Shaping a minibinder against bacterial ribosomal protein bL17

The target, large ribosomal subunit protein bL17: MRHLKAGRKLGRNSSHRKAMYRNMVTSLMVHGRIRTTEAKAKELRRYAERVITLGKRITPSDLEGLSGAELEKAKAARLHNIRRARNWVHDPDALNRVFGEYAERYKERPGGYTRIYKAGFRGGDNAPMAIIELVETPPPATEEGPAADEVAADPVGGAVADGGEE

The starting binder, 65 residues long: PPESPEEAIERIFRRMQERAAAGLPATPSLAELKKPFGDDYREVFHALIDLMGRVLGDFEVLPRQ

Computed backbone of the complex, before any changes:
Amino acid sequence: MRHLKAGRKLGRNSSHRKAMYRNMVTSLMVHGRIRTTEAKAKELRRYAERVITLGKRITPSDLEGLSGAELEKAKAARLHNIRRARNWVHDPDALNRVFGEYAERYKERPGGYTRIYKAGFRGGDNAPMAIIELVETPPPATEEGPAADEVAADPVGGAVADGGEE
Amino acid sequence: PPESPEEAIERIFRRMQERAAAGLPATPSLAELKKPFGDDYREVFHALIDLMGRVLGDFEVLPRQ
Repeated sequence: MRHLKAGRKLGRNSSHRKAMYRNMVTSLMVHGRIRTTEAKAKELRRYAERVITLGKRITPSDLEGLSGAELEKAKAARLHNIRRARNWVHDPDALNRVFGEYAERYKERPGGYTRIYKAGFRGGDNAPMAIIELVETPPPATEEGPAADEVAADPVGGAVADGGEE
Repeated sequence: PPESPEEAIERIFRRMQERAAAGLPATPSLAELKKPFGDDYREVFHALIDLMGRVLGDFEVLPRQ
């Protein structure tokens, strides 16, 4: 509770943490994988997958199948989703990937667009580290169900990152 | 004399560090990058975000695979 005492009153620490996760979402979308603490990776997963879910609601392919009033309605709904996602993805390049490439990639995937792998411990504070990455599933070439070929690791359980905010 | 790109990076990154230390959002705006960096401004934005993450210990970008 004493985190708000005089000389350390940083009521804007929540703004700093929000900006941190926005930066992390941007970097994840641009690079496809990043390394961070396990706690931050779990929290980042929540934001990243929410953003991807917004992007895949109405994909570019969904619009190509529409015309007339239905097309205009779908465009408006997609723009609404873009505006919501912009709260977390300020970089237009990353946002374009979410609503384009990633939207099509995850169109048929019901969830689980990210993976988290344990990645040892950080020196100094011995924080447990993790790699979080976007799942790369190639588009299916046939109805034979292409396998997702992944290096499996136990999902990291545990609490969200609290970072000593506030 | 005009500020070099290296001087602009140092100035912007120092401001980002100062803001982070004060508990403020540290992300640079794309608008402030357009003038000193021209066509490279988005690449510089990504590099600054990644560098800040590494310096603060928030995250790091992995080598490409």

The site on the target combines helical residues from Met20 to His31, a strand from Arg33 to Thr36, and an acidic patch made of Asp91, Pro92 and Asp93. The binder meets it mainly with its third helix and the tail that follows. Computation alone supplies the structures described here and decides whether a change strengthens, weakens or maintains binding; nothing is measured. Each variant is built from, and compared with, the parent sequence, meaning the best design so far. All changes are in the binder.

What does Leu30Glu/Asp50Val/Glu60His do to the starting design?

Result: It is predicted to be strongly deleterious, and the binder can no longer be placed reliably. In the parent sequence, Leu30 rests on target Pro92, Asp50 hydrogen-bonds to target Ser27 and His31, and Glu60 forms a salt bridge with target Arg35. All three side chains change together, so none can be singled out.

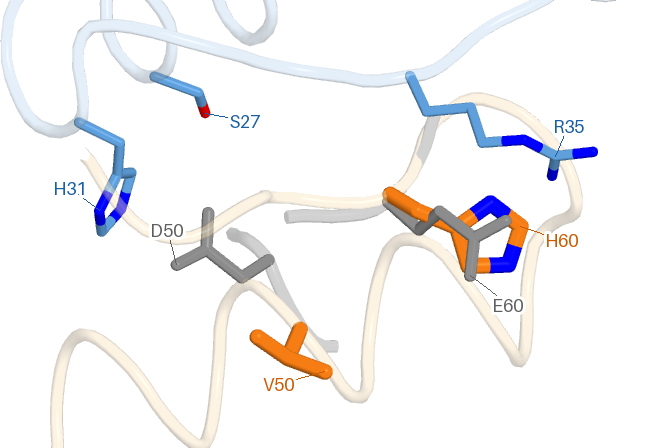
Glu60His and Asp50Val, with old side chains in gray, new ones in orange, and target Ser27, His31 and Arg35 in blue. Here and below, any dashes link polar atoms that lie close in one sampled model; the text counts only contacts that most of the models share.

How does Phe59Asn, in the tail, fare?

Result: Predicted affinity decreases sharply, with no dependable binding mode. The binder's Phe59 ring lies against target Asn23, Met24, Ser27 and Ile34, between helix and strand. Asparagine is probably too small and polar to fill this partly hydrophobic space.

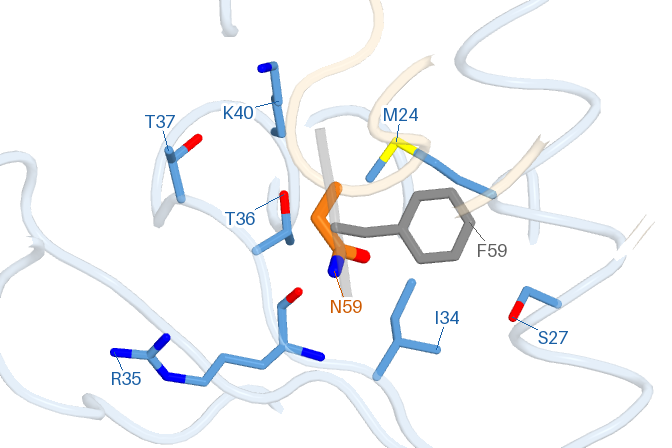
Phe59Asn, overlaid on the parent pose, with nearby target residues including Met24, Ser27 and Ile34.

What follows from Leu56His/Gly57Arg/Phe59Tyr?

Result: The modelled interface deteriorates severely, leaving the binder's position uncertain. In the parent sequence, Leu56 only grazes target His16, while the Gly57 backbone hydrogen-bonds to target Arg122. Losing glycine's flexibility or adding a hydroxyl to the packed ring at 59 could each be costly, but this variant cannot separate the effects.

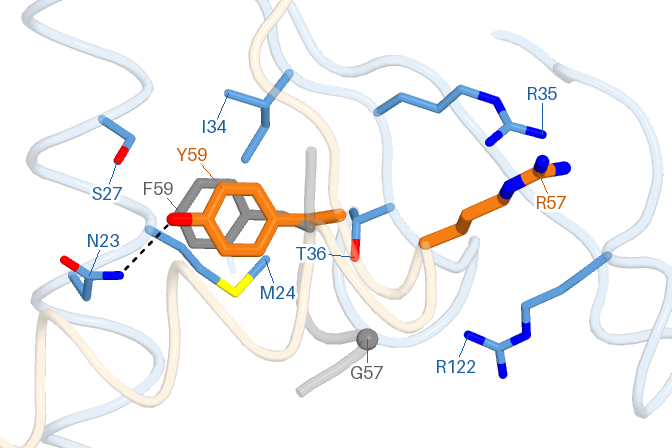
Phe59Tyr and Gly57Arg among target residues including Met24, Ile34 and Arg122.

What is the effect of Phe45Arg in the third helix?

Result: The change is predicted to be beneficial. The binder's Phe45 lies against target Asp91, offering the carboxylate only a nonpolar ring, whereas Arg45 forms a salt bridge with it. This charge pairing likely outweighs the packing lost between binder His46 and the same aspartate. Arg45 joins the parent sequence.

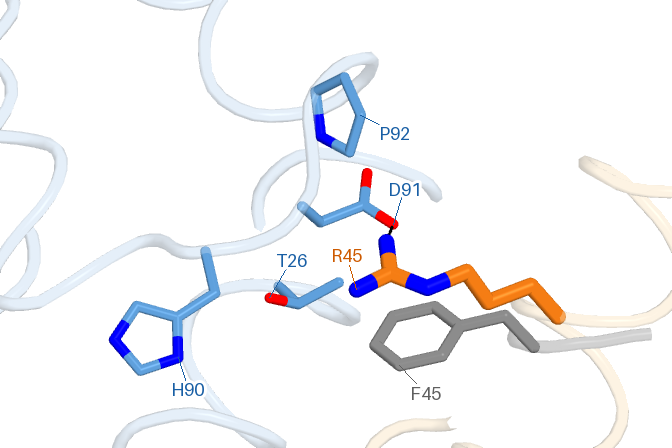
Phe45Arg beside target Thr26, His90, Asp91 and Pro92.

How does the complex respond to Ala22Gly/Leu56Phe/Leu62Lys?

Result: The set is predicted to destabilize it greatly, and no trustworthy arrangement emerges. Binder Ala22 and Leu56 have no consistent target contacts, but Leu62 nestles against target Arg33, Arg35 and Ile131. A lysine there would bring positive charge close to two arginines, a plausible cause that is not tested alone.

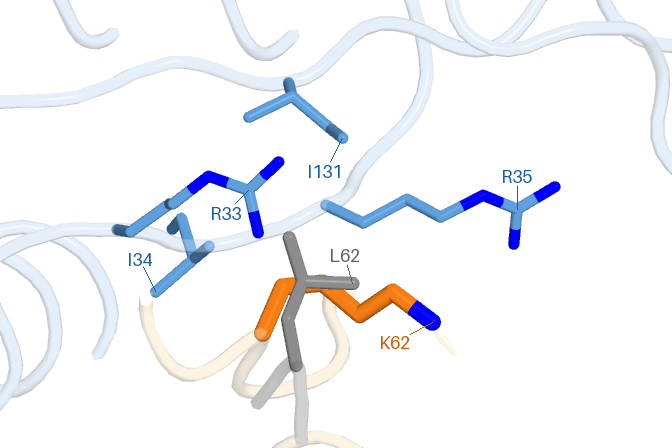
Leu62Lys with target Arg33, Ile34, Arg35 and Ile131.

What happens with Leu30Tyr/Lys35Ala/Asp50Ala?

Result: The modelled interface improves. Leu30, in the binder's second helix, has no lasting target contact in the current parent sequence, while the larger Tyr30 reaches target Pro92; aromatic rings often pair well with proline. Binder position 35 makes no regular contact before or after. Ala50 gives up the hydrogen bonds to target Ser27 and His31, and binder Leu62 gains a backbone hydrogen bond with target Arg33. The credit belongs to the set, and all three changes are carried forward.

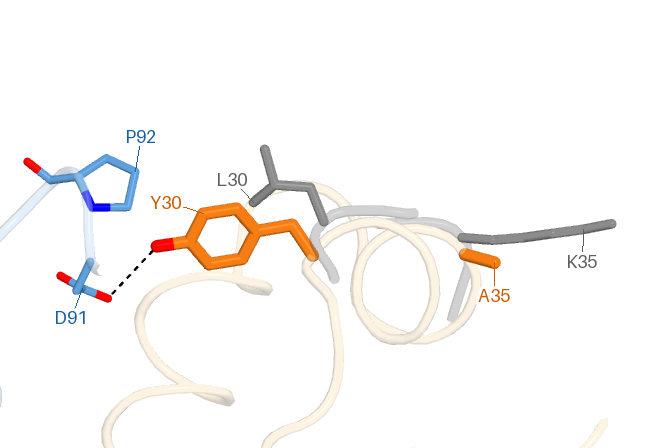
Leu30Tyr and Lys35Ala, shown with target Asp91 and Pro92.

What does Val61Thr/Pro63Leu/Gln65Arg do at the tip of the tail?

Result: A large decrease in affinity is predicted, and the binder lacks a well-defined position. In the parent sequence, Val61 touches target His31, while the Pro63 backbone hydrogen-bonds to target Arg33 and Gln65 leans on it. Removing proline may loosen the tail, and the new arginine may repel the target's.

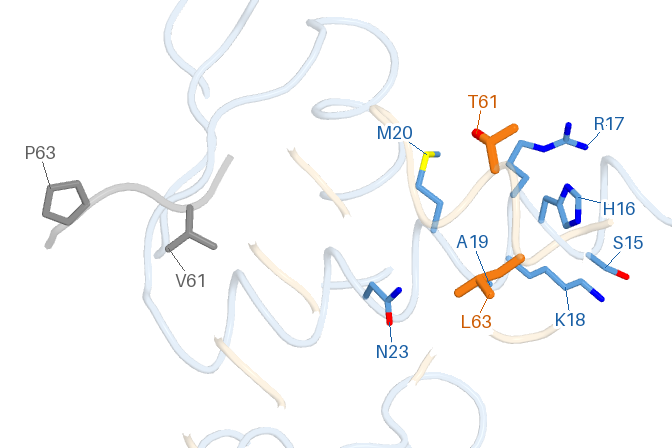
Val61Thr and Pro63Leu, overlaid on the parent pose, with target Ser15 through Met20 and Asn23.

How does Arg42Val/Gly57Arg/Asp58Ala compare with the parent sequence?

Result: It is predicted to be highly deleterious, with no credible docking. Two salt bridges become impossible: binder Arg42 to target Asp93, and binder Asp58 to target Lys40. Asp58 also contacts target Met20 and, through its backbone, Thr36, so replacing it along with Gly57 may disturb the start of the tail.

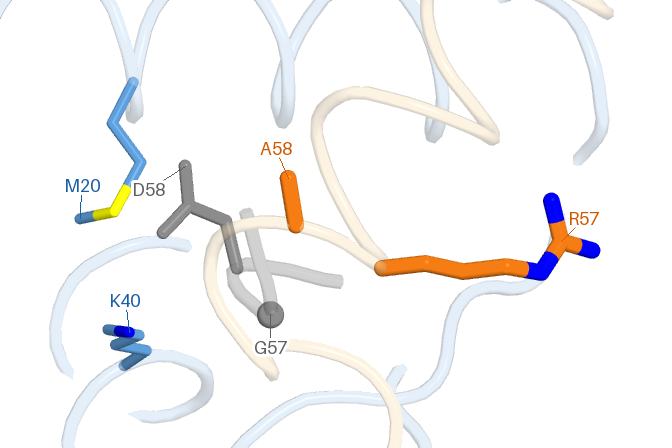
Asp58Ala and Gly57Arg, overlaid on the parent pose, with target Met20 and Lys40.

What comes of Ala22Leu/Glu60Pro/Val61Ile?

Result: The modelled interface deteriorates greatly, and its geometry is unresolved. Binder Glu60 holds target Arg35 by both a salt bridge and a backbone-to-backbone hydrogen bond. Proline has neither a charge nor an amide hydrogen, making it a likely culprit, although extra bulk at binder position 61, next to target His31, or at 22 could contribute.

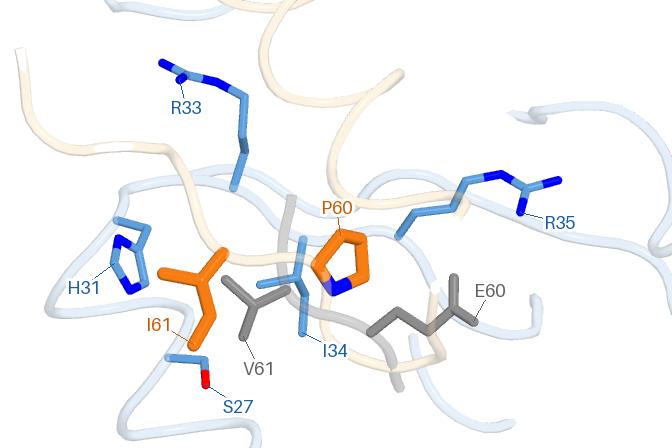
Glu60Pro and Val61Ile near target Ser27, His31 and Arg33 through Arg35.

What does Glu60Met do alone?

Result: Predicted affinity decreases. Met60 keeps the backbone hydrogen bond with target Arg35 but cannot form the salt bridge. This suggests that the negative charge adds something beyond the backbone pairing.

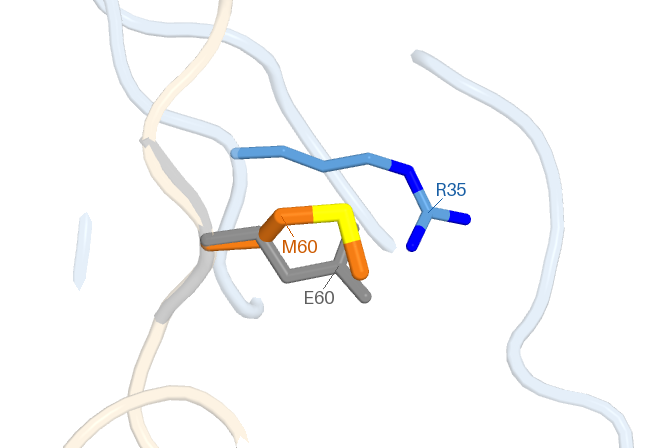
Glu60Met beside target Arg35.

How does Gly57Trp/Asp58Phe/Leu62Glu fare?

Result: These changes are predicted to destabilize the complex severely, and the new contacts cannot be read reliably. Bulky rings replace the binder residues that engage target Arg122, Thr36 and Lys40, and a charge replaces the leucine lying on target Ile34 and Ile131. Any of these could unsettle the tail.

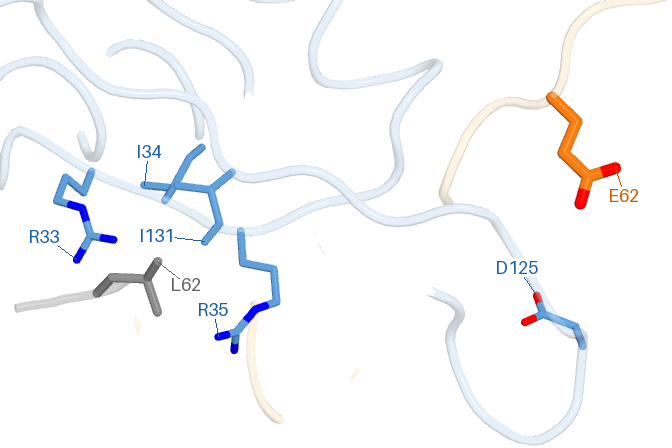
Leu62Glu, overlaid on the parent pose, with target Arg33 through Arg35, Asp125 and Ile131.

What is the effect of Arg45Tyr?

Result: It is predicted to be deleterious. Tyr45 rests against target Asp91, much as the original phenylalanine does, and the salt bridge disappears. Both aromatic residues trail arginine, which points to charge as the useful property here.

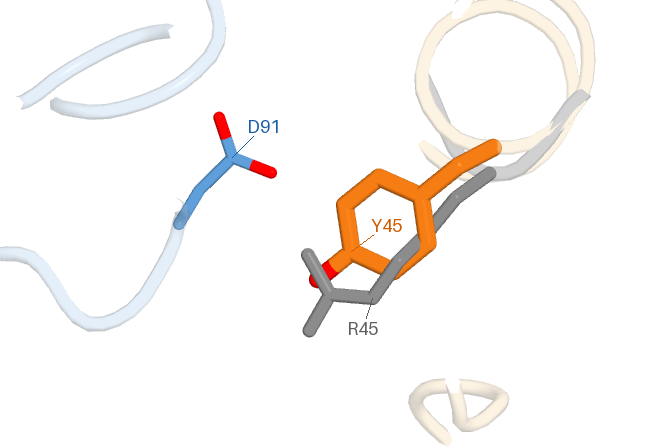
Arg45Tyr beside target Asp91.

What follows from Ala20Gly/Phe59Met/Leu62Glu?

Result: Predicted affinity decreases steeply, and the binder shifts on the target. Binder position 20 only brushes the surface either way. Met59 keeps most of the ring's contacts but misses target Asn23, while Glu62 retains the leucine's contacts and adds a salt bridge to target Arg35. Binder Ile49 moves from target Asn23 to Thr26, Ser27 and Asp91, and binder Gly57 and Asp58 lose target Arg122 and Met20, respectively. A new salt bridge need not make up for a disturbed fit.

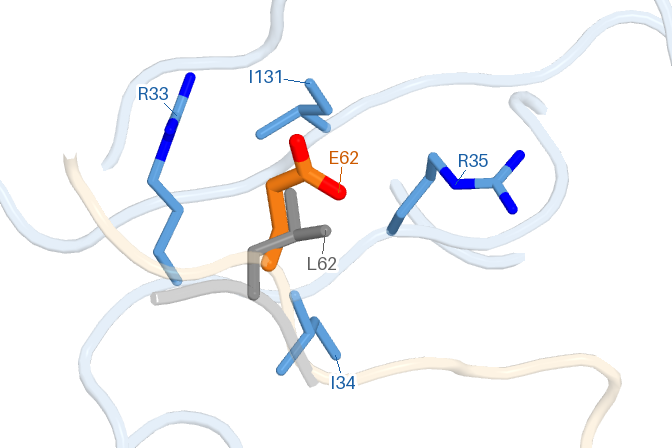
Leu62Glu with target Arg33, Ile34, Arg35 and Ile131.

What happens with Phe59Gln?

Result: The modelled interface deteriorates, and the binder moves. Gln59 hydrogen-bonds to target Ser27 and still touches Ile34, but leaves Asn23 and Met24. Binder Tyr30, Ile49 and Gly57 lose their respective target partners Pro92, Asn23 and Arg122. New contacts, including a salt bridge from binder Arg45 to target Asp93, do not compensate. The phenyl ring seems to help position the whole binder.

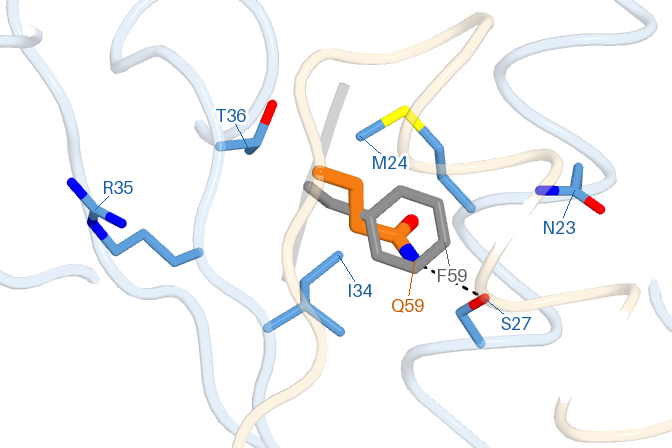
Phe59Gln among target Asn23, Met24, Ser27 and Ile34 through Thr36.

How does the complex respond to Tyr30Asp?

Result: The change is predicted to destabilize it. The tyrosine's contact with target Pro92 vanishes, and Asp30 finds no regular partner. Aspartate is probably too short, and its charge may be unwelcome near target Asp91 and Asp93.

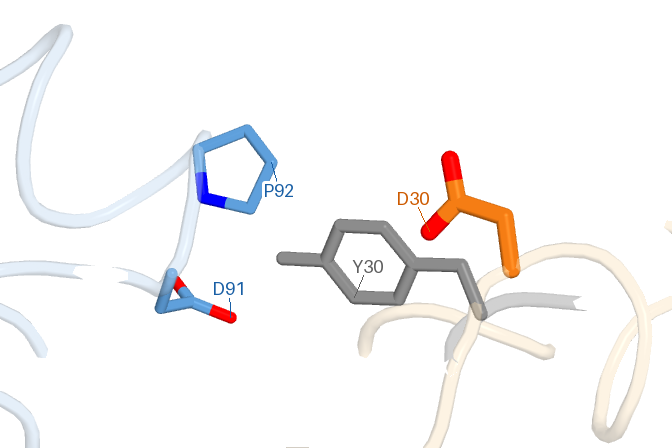
Tyr30Asp with target Asp91 and Pro92.

What comes of Ala20Gln/Glu60Phe/Leu62Tyr?

Result: The combination is predicted to be strongly deleterious, with no clear bound arrangement. Binder Ala20 hardly reaches target His16, so suspicion falls on the tail. Phe60 cannot form the salt bridge to target Arg35, and Tyr62 may be too large for the leucine's place against target Ile34 and Ile131.

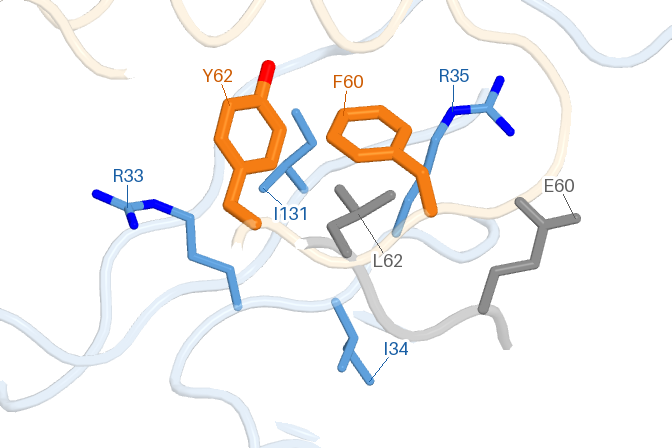
Leu62Tyr and Glu60Phe near target Arg33, Ile34, Arg35 and Ile131.

What does Arg42Val do alone?

Result: Predicted affinity increases. Val42 still lies against target Asp93, though without the salt bridge, and binder Tyr30 gains a hydrogen bond to that aspartate's backbone. The smaller side chain may let the tyrosine settle more closely. This also suggests that the loss with Arg42Val/Gly57Arg/Asp58Ala stems from its tail changes. Val42 enters the parent sequence.

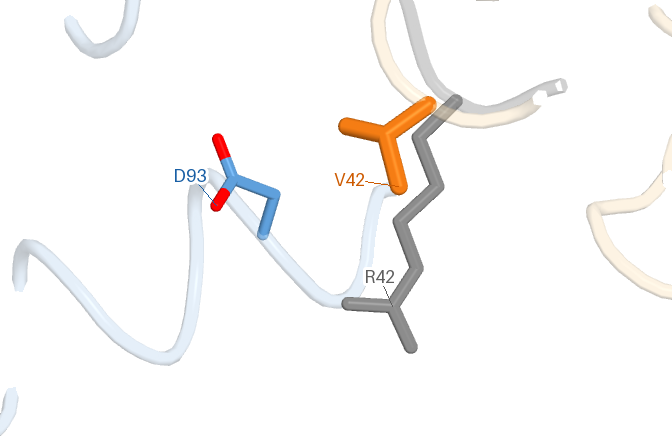
Arg42Val beside target Asp93.

How does Asp40Gln, in the third helix, fare?

Result: The modelled interface deteriorates sharply. Neither residue at binder position 40 makes a consistent target contact, yet binder Tyr30 loses its packing against target Pro92 and its hydrogen bonds to Asp91 and the Asp93 backbone. Direct contacts at position 40 do not explain this; an effect on the binder's own structure is possible.

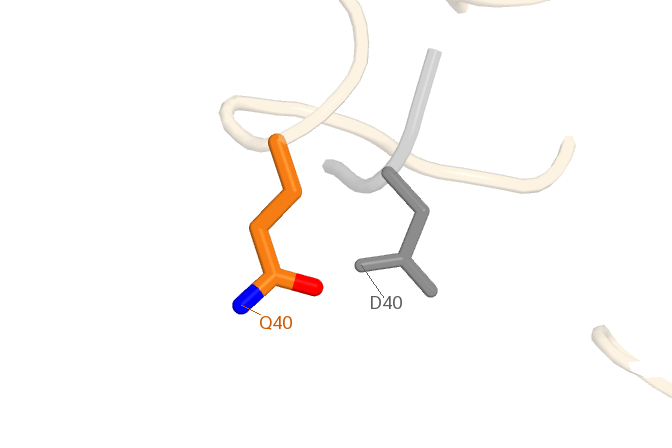
Asp40Gln, with no target residue near enough to be drawn.

The best design overall carries Leu30Tyr/Lys35Ala/Arg42Val/Phe45Arg/Asp50Ala. Its interface is modelled with confidence and is predicted to be far better than that of the starting binder.

Its sequence: PPESPEEAIERIFRRMQERAAAGLPATPSYAELKAPFGDDYVEVRHALIALMGRVLGDFEVLPRQ

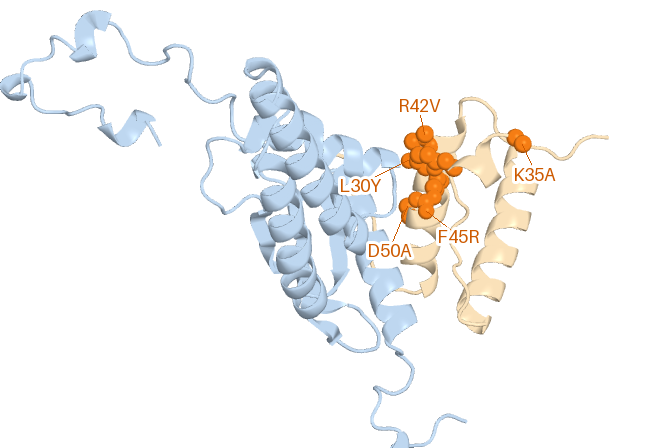
The whole final complex, with the target in pale blue, the binder in pale orange, and side chains that differ from the start as orange spheres.

The predictions favor a binder whose tail runs along the target strand, with the backbones of Glu60 and Leu62 paired to target Arg35 and Arg33. Single changes support phenylalanine at binder position 59, against target Met24 and Ile34, and a negative charge at 60, facing target Arg35. Gly57, acidic Asp58 near target Lys40, and nonpolar Val61, Leu62 and Pro63 also appear worth keeping in the binder, though that evidence comes only from combined changes. Every variant that alters the tail lowers predicted affinity.

At the target's acidic patch, the predictions favor arginine at binder position 45 for target Asp91, tyrosine at 30 to cover target Pro92 and hydrogen-bond on either side of it, and a compact valine at 42 against target Asp93. Binder His46 and Ile49, never varied, add contacts with target Val30, Asp91 and Asn23, while the hydrogen bonds of binder Asp50 appear dispensable. In the binder, the predictions argue against polar amides at 59, an uncharged residue at 60, aromatic rings at 45 and aspartate at 30. They also favor keeping Asp40, even though it has no regular contact with the target.